# Designing a nanobody against a DUF952 domain-containing protein

Target, from Alphaproteobacteria: MTAVFKILSLDDWADARRAGVVAPAPIDVKDGCIHLSAEDQVLETARLHFAGRDDLVAVEFAAEDFGDALKWEASRGGALFPHLYAPLPASKAIRARRLSRRISGRYELGEVVS

Starting nanobody, numbered sequentially along its chain: QVQLVESGGGSVQAGGSLRLSCVASGDTLILQGRGWFRQAPGKEREGVAALRISDGSTYYADSVKGRFTVSLDNAKNTVYLQMNSLKPEDTALYYCAASLLNSKRLLLDNMYAYWGQGTQVTVSA

A model of the two together, with the target as the first chain:
Amino acid sequence: MTAVFKILSLDDWADARRAGVVAPAPIDVKDGCIHLSAEDQVLETARLHFAGRDDLVAVEFAAEDFGDALKWEASRGGALFPHLYAPLPASKAIRARRLSRRISGRYELGEVVS
Amino acid sequence: QVQLVESGGGSVQAGGSLRLSCVASGDTLILQGRGWFRQAPGKEREGVAALRISDGSTYYADSVKGRFTVSLDNAKNTVYLQMNSLKPEDTALYYCAASLLNSKRLLLDNMYAYWGQGTQVTVSA
């Protein structure tokens, strides 16, 4: 199983569970795909794009559950990032973990919240 | 949350025309694409026609090009499928669908988050 992650606010994750689908972020809408992170990318993504936020979760999914709709495509720095060309069902989430900020401001994966 | 309701299905003889309608209700401002799909007995569901809301681009399966036209009435939150020159092979259950993603891949059913219940189209020889 290959883990991929979506970073959301706690409120957006609660909304996704009620609606059954993770609402695409503005960049997801614009680019026509859901931007996800590999396990070794998620903390850097949080640092680069969500800095200063204390309300975040990383929601884990299995890449294998999406078949050909999940594509690994080059992005910044040439690294391959998982892009999902489909809606992201909340029901496929394996778990959601808090992204905890250390005193330094760096993120780490924390407690499971769902 | 978005609800989609199709209407306009029915029976027609080959060479005839039908217009399908699909009314969207709920959070319709978040929709980025509207599409029509069909499934004949014993066949896989296939994309028929789709419209990208951002620029009005339309997409058609090769089997329906020149015969079918998709259009959107934003004021009524309604997408239409005008089907002309119908053939018996157009017989299927037709679904409308809506996507949250601004994509050109709108004939792929996995791009769609919301689906209607379907309306039957039957074309007699």
């Amino acid at each position: 199983m290959t883990a991929v992650f979506k970073i959301l606010s706690l409120d957006d994750w609660a909304d996704a569970r009620r609606a059954g689908v993770v609402a695409p972020a503005p960049i997801d809408v614009k680019d026509g795909c859901i931007h996800l992170s590999a396990e070794d990318q998620v903390l850097e993504t949080a640092r680069l794009h969500f800095a200063g936020r204390d309300d975040l979760v990383a929601v884990e999914f299995a890449a294998e559950d999406f078949g050909d709709a999940l594509k690994w495509e080059a992005s910044r720095g040439g690294a391959l990032f998982p892009h999902l060309y489909a809606p992201l069902p909340a029901s496929k989430a394996i778990r959601a973990r808090r992204l905890s900020r250390r005193i330094s401001g760096r993120y780490e994966l924390g407690e499971v919240v769902s | 949350q978005v609800q989609l309701v199709e209407s306009g299905g029915g029976s027609v003889q080959a060479g005839g025309s039908l217009r399908l309608s699909c009314v969207a209700s709920g959070d319709t401002l978040i929709l980025q694409g509207r599409g029509w799909f069909r499934q004949a007995p014993g066949k896989e569901r296939e994309g028929v026609a789709a419209l990208r809301i951002s620029d009005g681009s339309t997409y058609y399966a090769d089997s329906v090009k020149g015969r079918f036209t998709v259009s959107l009435d934003n004021a009524k939150n309604t997408v239409y499928l005008q089907m002309n020159s119908l053939k018996p092979e157009d017989t299927a259950l037709y679904y409308c669908a809506a996507s949250l993603l601004n994509s050109k891949r709108l004939l792929l059913d996995n791009m769609y988050a919301y689906w209607g219940q379907g309306t039957q189209v039957t074309v007699s020889a």

Every structure and binding effect described here is computed rather than measured.

## CDR3 and the target's Asp68, Pro24 and Val29

Round 1. True or false: the I30S+N110R nanobody is predicted to bind less tightly than the starting design.

Result: False; it is predicted to bind more tightly. In CDR3, Asn110 only brushes the target, whereas the longer, positively charged Arg110 forms a salt bridge with the target's Asp68 and rests against Ala69. Binder position 30, in CDR1, makes no lasting contact either way. The bridge is the likelier cause, though neither swap is tested alone. Both enter the working design.

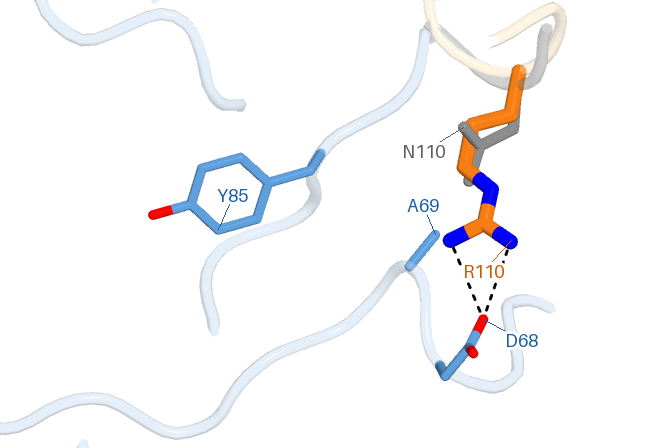
N110R beside the target's Asp68, Ala69 and Tyr85, with the old side chain gray, the new one orange and target residues blue. Here and below, any dashes link polar atoms that lie close in one sampled model; the discussion ignores those that don't recur across predictions.

Round 2. Does L100V+R110Y make the working design stickier?

Result: No, it is predicted to be far less sticky. The variant has no reliable placement on the target. Valine may be too short to replace Leu100 against the target's Pro24, and tyrosine lacks the charge to pair with Asp68. Neither swap is kept.

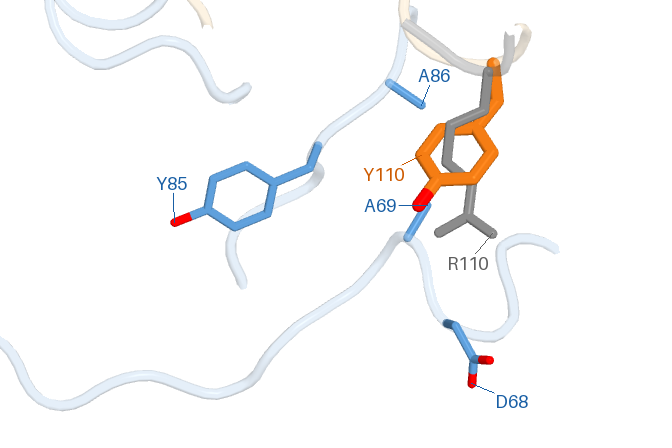
R110Y with the target's Asp68, Ala69, Tyr85 and Ala86.

Round 3. What is L100Y+N102L likely to do to binding?

Result: Likely diminish it greatly, with no dependable pose. Tyrosine may be too bulky for Leu100's place on the target's Pro24. Asn102 hydrogen-bonds to the target's Val29 backbone to backbone, which leucine could also do, so any harm there may involve loop shape. The working design stands.

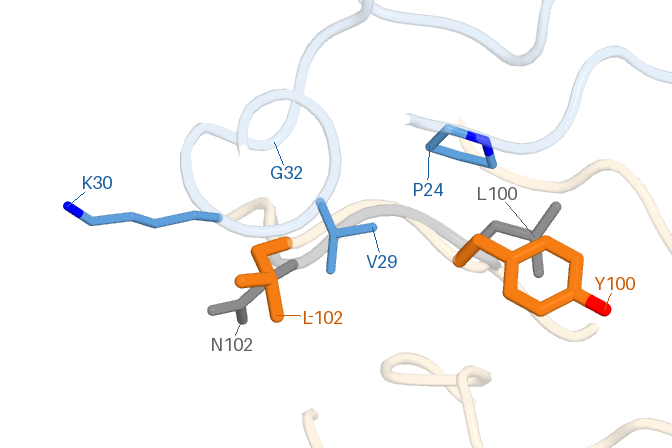
L100Y+N102L laid onto the earlier design's pose, near the target's Pro24, Val29, Lys30 and Gly32.

Round 4. Does N102Q+Y114Q leave binding unchanged?

Result: No, predicted binding goes down. Gln102 keeps the backbone bond and adds packing against the target's Val29, while binder position 114 skims Val21 before and after. Elsewhere, the binder's Arg105 loses its contact with the target's Tyr85. These small shifts do not clearly explain the decline, and both swaps are dropped.

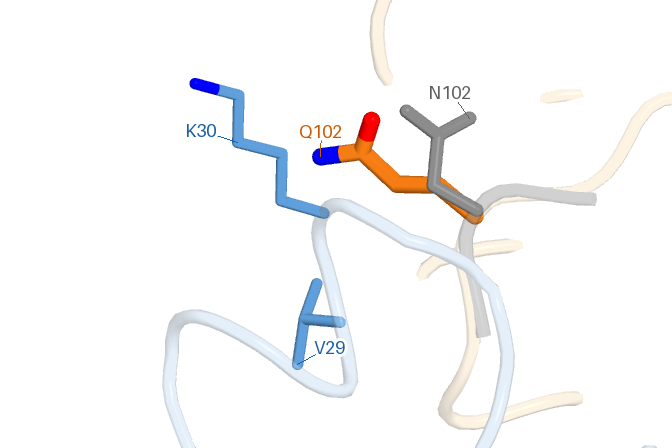
N102Q next to the target's Val29 and Lys30.

## CDR3 along the target's Tyr85 to Pro87

Round 5. True or false: R110V+M111I binds less tightly than the working design.

Result: False; predicted binding is roughly equal. The salt bridge to the target's Asp68 goes, as does Met111's packing on Tyr85, and both new side chains only graze the target's Tyr85, Ala86 and Pro87. The contacts do not show what compensates, but the bridge appears dispensable in this combination. The working design is retained.

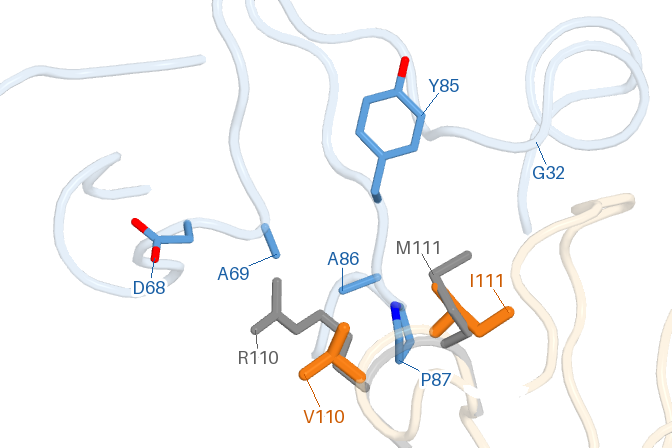
R110V+M111I with the target's Asp68, Ala69 and Tyr85 to Pro87.

Round 6. Does Y112T+Y114F make the binder stickier?

Result: No, far less sticky in the prediction, which finds no convincing pose. The binder's Tyr112 and Tyr114 have only glancing contact with the target's Pro87 and Val21, respectively. That hardly explains so large a loss; perhaps one or both support CDR3 itself. Both tyrosines stay.

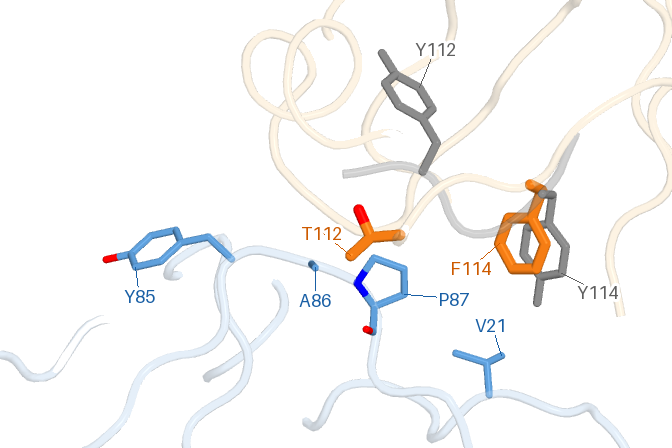
Y112T+Y114F laid onto the earlier design's pose, by the target's Val21 and Tyr85 to Pro87.

Round 7. What is R105M+A113M likely to do to binding?

Result: Likely diminish it sharply. Met105 still lies against the target's Tyr85 and Met113 against Pro87, but the binder's Arg110 loses its bridge to Asp68. A long side chain in place of the small Ala113 may push the loop out of position. The pair is discarded.

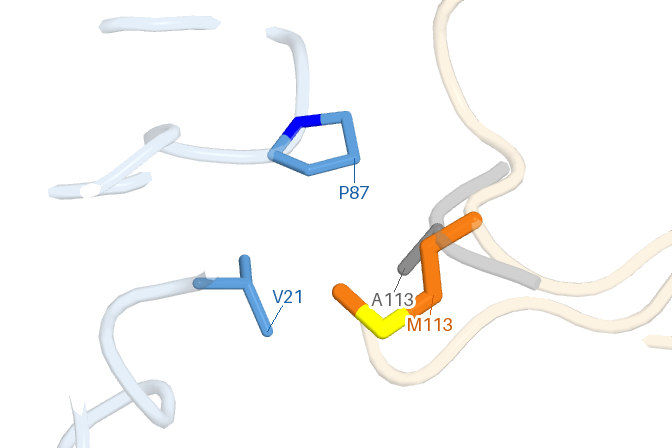
A113M with the target's Val21 and Pro87.

Round 8. Does R105M+L108D leave binding unchanged?

Result: No, predicted binding goes up. Contacts actually thin out: Met105 has less hold on the target's Tyr85 than arginine does, and Arg110 leaves Ala69. Binder position 108 has no persistent contact before or after. Charge may matter, since Arg105 sits near the target's similarly charged Lys71 in the starting design. Both swaps are carried forward, and the contrast with round 7 casts suspicion on A113M.

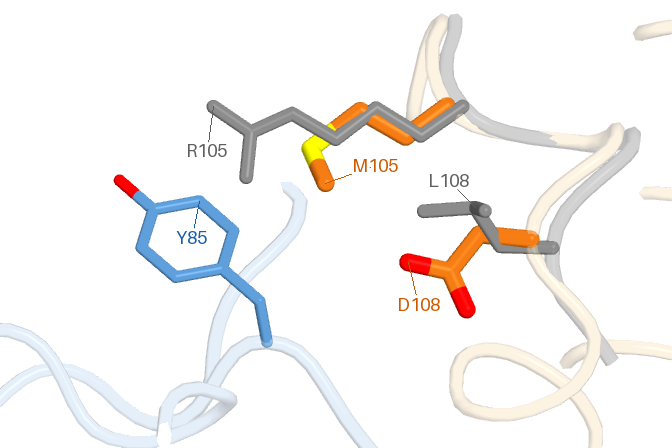
R105M+L108D near the target's Tyr85.

Round 9. True or false: D109S+M111V binds less tightly than the working design.

Result: False; computed binding is about the same. Binder position 109 makes no regular contact as either residue. Val111 trades methionine's packing on the target's Tyr85 for a light touch along Tyr85 to Pro87. As in round 5, a branched hydrophobic residue seems adequate here. Neither swap is adopted.

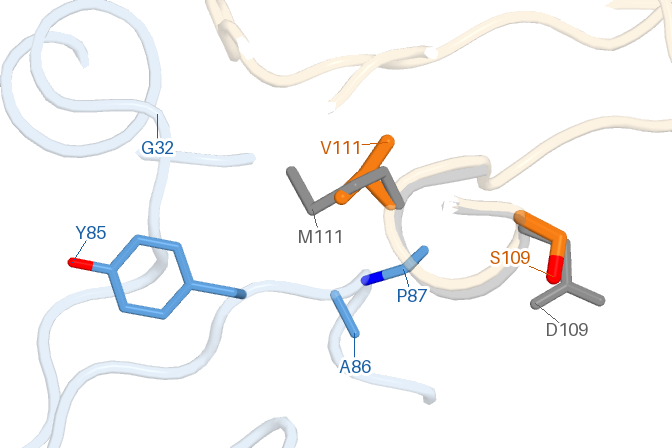
D109S+M111V with the target's Gly32 and Tyr85 to Pro87.

## CDR3 between the target's Gly32, Tyr85 and Asp68

Round 10. Does S103R+Y114Q make the binder stickier?

Result: No, it is expected to be much less sticky, and its placement becomes uncertain. The binder's small Ser103 just reaches the target's Gly32, where arginine may lack room. Y114Q, which removes the ring beside the target's Val21, also features in round 4's decline and may contribute. Both are set aside.

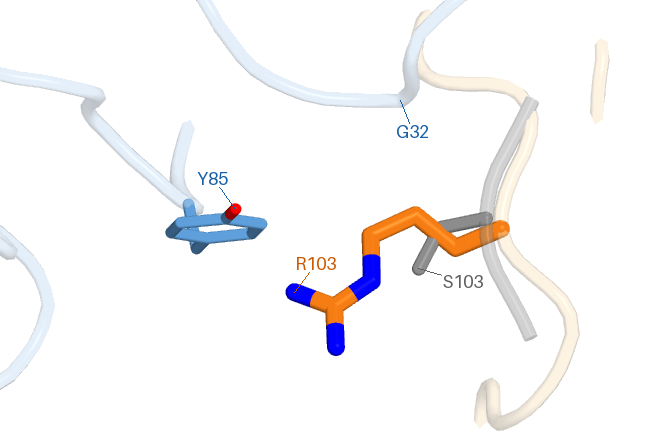
S103R near the target's Gly32 and Tyr85.

Round 11. What is M105D+M111V likely to do to binding?

Result: Likely enhance it. Asp105 has no stable target contact, giving up methionine's slight one with Tyr85, and Val111 again only skims that stretch. The binder's framework residue Gln1 regains a hydrogen bond to the target's Ala19 backbone, while Asn102 loses some packing on Val29.

Since M111V brings no gain in round 9, M105D is the likelier contributor. Going from positive to neutral to negative at position 105 would suit the target's Lys71, though no salt bridge appears. Both swaps join the working design.

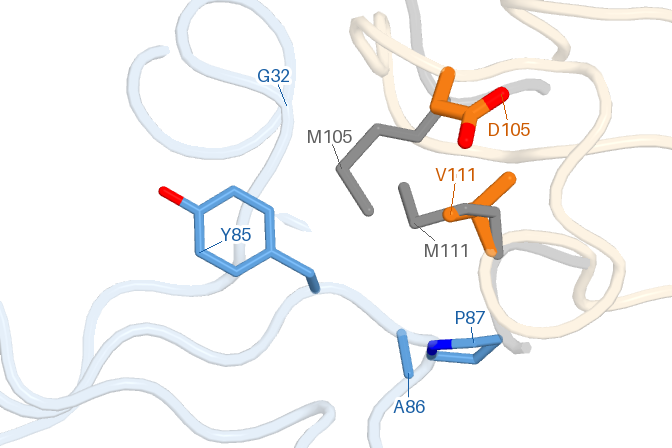
M105D+M111V with the target's Gly32 and Tyr85 to Pro87.

Round 12. Does R110Y+Y114F leave binding unchanged?

Result: No, modelled binding goes down. Tyr110 lies against the target's Ala69 and Tyr85, and Phe114 sits more closely on Val21, but the bridge to Asp68 is gone. The extra packing apparently cannot offset losing the charge pair, Tyr114's hydroxyl, or both. The working design is unchanged.

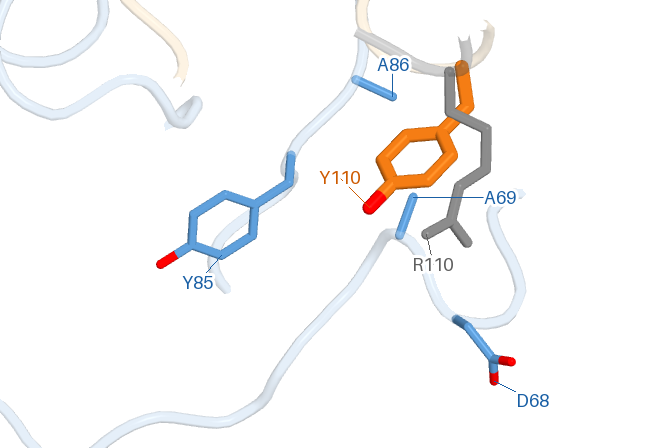
R110Y beside the target's Asp68, Ala69, Tyr85 and Ala86.

Round 13. True or false: R110N+V111Q binds less tightly than the working design.

Result: True, it is predicted to bind far less tightly. Asn110 gives up the bridge to the target's Asp68, while Gln111 gains a hydrogen bond to the Tyr85 backbone. Round 5 tolerates losing the bridge with two hydrophobic replacements, so polar amides may be poorly suited beside the target's largely nonpolar Tyr85 to Pro87. Neither is kept.

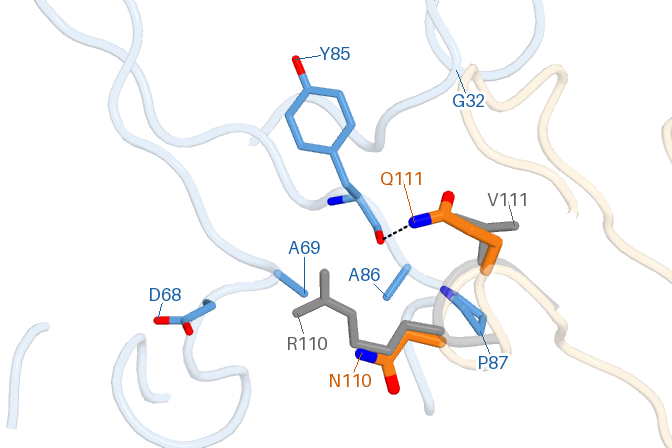
R110N+V111Q with the target's Asp68, Ala69 and Tyr85 to Pro87.

Round 14. Does S103N+Y114F make the binder stickier?

Result: No, less sticky by prediction. Asn103 grazes the target's Gly32 as serine does, but Phe114 drifts off Val21 and the binder's Gln1 loses its bond to Ala19. Every variant replacing Tyr114 has fared worse, suggesting it helps seat this edge of the binder, although it is never changed alone. The pair is dropped.

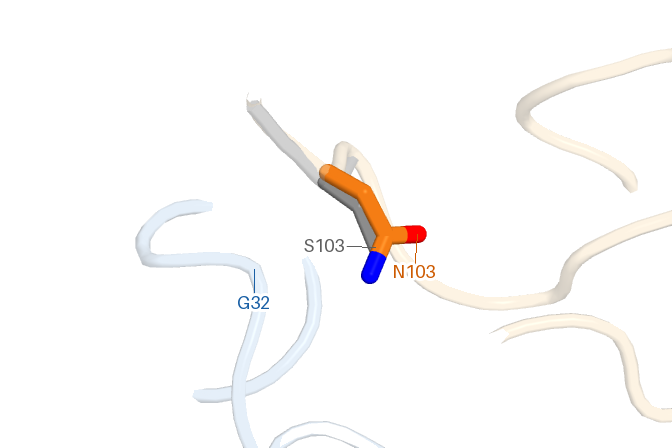
S103N next to the target's Gly32.

## The binder's Leu101 and its neighbours

Round 15. What is Q32L+L101N likely to do to binding?

Result: Likely diminish it severely; no trustworthy pose emerges. Leu101 nestles among the target's Pro24, Asp28, Gly32 and Cys33, and polar asparagine probably replaces that hydrophobic packing poorly. The binder's Gln32, in CDR1, rests on the target's Val29, so its replacement may also matter. Both original residues stay.

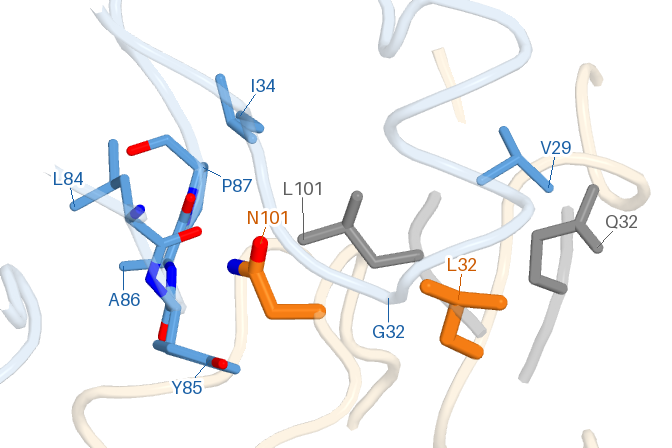
Q32L+L101N with the target's Val29, Gly32, Ile34 and Leu84 to Pro87.

Round 16. Does L101Y+V111A leave binding unchanged?

Result: No, predicted binding falls steeply, and the pose is unreliable. Tyrosine's large, rigid ring may not fit where Leu101 meets the target's Pro24 and Cys33. Alanine also leaves binder position 111 with less surface to offer the target's Tyr85 to Pro87. The working design stands.

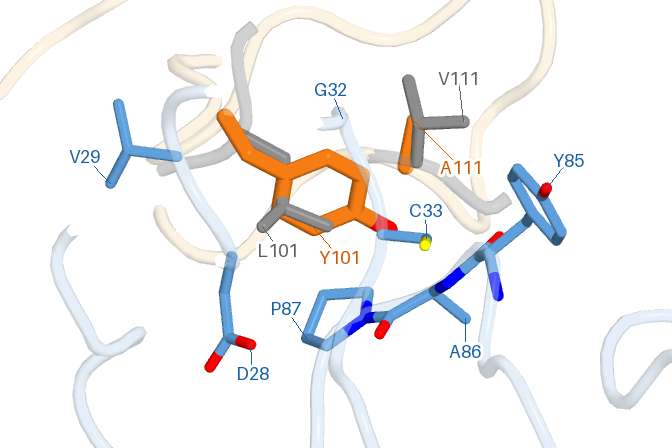
L101Y+V111A with the target's Asp28, Val29, Gly32, Cys33 and Tyr85 to Pro87.

Round 17. True or false: L101Y+N102Y binds less tightly than the working design.

Result: True, much less tightly in the prediction, again without a settled pose. Two adjacent rings may crowd the segment that bonds to the target's Val29 backbone. L101Y has now fared badly with two different partners, strengthening the suspicion that it fits poorly. Neither swap is taken.

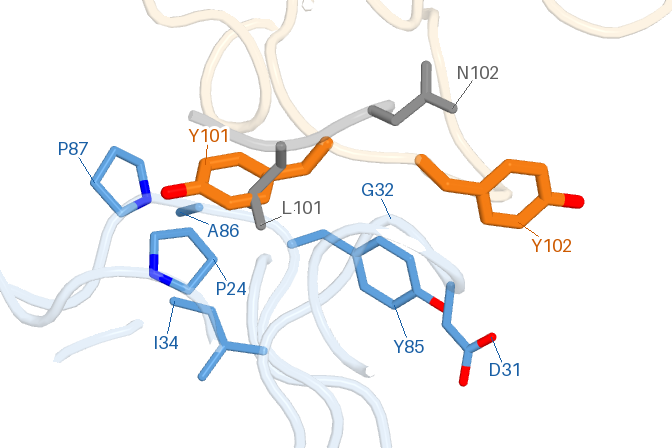
L101Y+N102Y with the target's Pro24, Asp31, Gly32, Ile34 and Tyr85 to Pro87.

Round 18. Does L100I+L101P make the binder stickier?

Result: No, it is predicted to be far less sticky and cannot be placed with confidence. Isoleucine branches closer to the backbone than Leu100, which covers the target's Val21 and Pro24. Proline shortens Leu101's reach and restricts the backbone. Both are nonpolar, so shape seems to matter as well as hydrophobicity. The leucines remain.

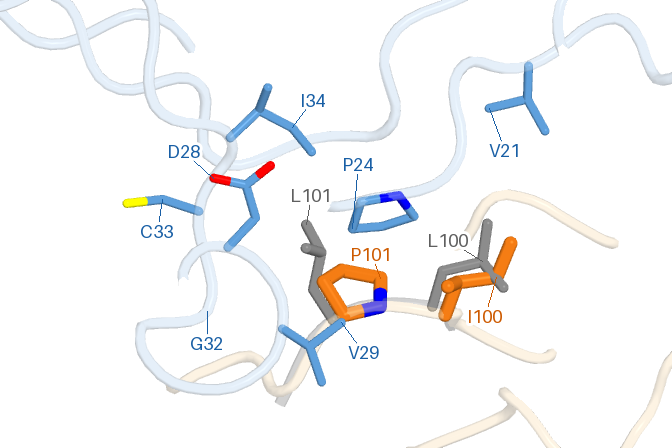
L100I+L101P laid onto the earlier design's pose, by the target's Val21, Pro24, Asp28, Val29 and Gly32 to Ile34.

## The resulting complex

The best design overall comes from round 11 and carries I30S+R105D+L108D+N110R+M111V. It is predicted to bind far better than the starting nanobody, with a confidently modelled interface.

Final sequence: QVQLVESGGGSVQAGGSLRLSCVASGDTLSLQGRGWFRQAPGKEREGVAALRISDGSTYYADSVKGRFTVSLDNAKNTVYLQMNSLKPEDTALYYCAASLLNSKDLLDDRVYAYWGQGTQVTVSA

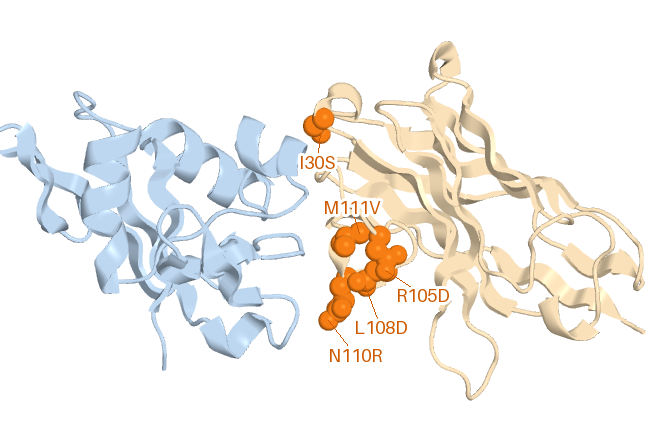
The whole final complex, with the target pale blue, the binder pale orange and side chains that differ from the start as orange spheres.

## What this target wants from a binder

The predictions favor a CDR3 anchored by two leucines: Leu100 on the target's Val21 and Pro24, and Leu101 among Pro24, Asp28, Gly32 and Cys33. The binder's Asn102 adds a backbone bond to the target's Val29, which CDR1's Gln32 also touches, while Gln1 bonds to the target's Ala19.

Further along the binder, they favor arginine at 110 to pair with the target's Asp68, although valine is tolerated alongside Ile111. Position 111 suits valine, isoleucine or methionine, and 113 a small alanine against the target's Pro87. Aspartates at 105 and 108 accompany gains without steady contacts, perhaps through charge.

They disfavor replacing either leucine or Asn102, enlarging Ser103 or Ala113, placing amides at both 110 and 111, and altering Tyr112 or Tyr114. Because every swap comes paired with another, these single-position preferences remain inferences.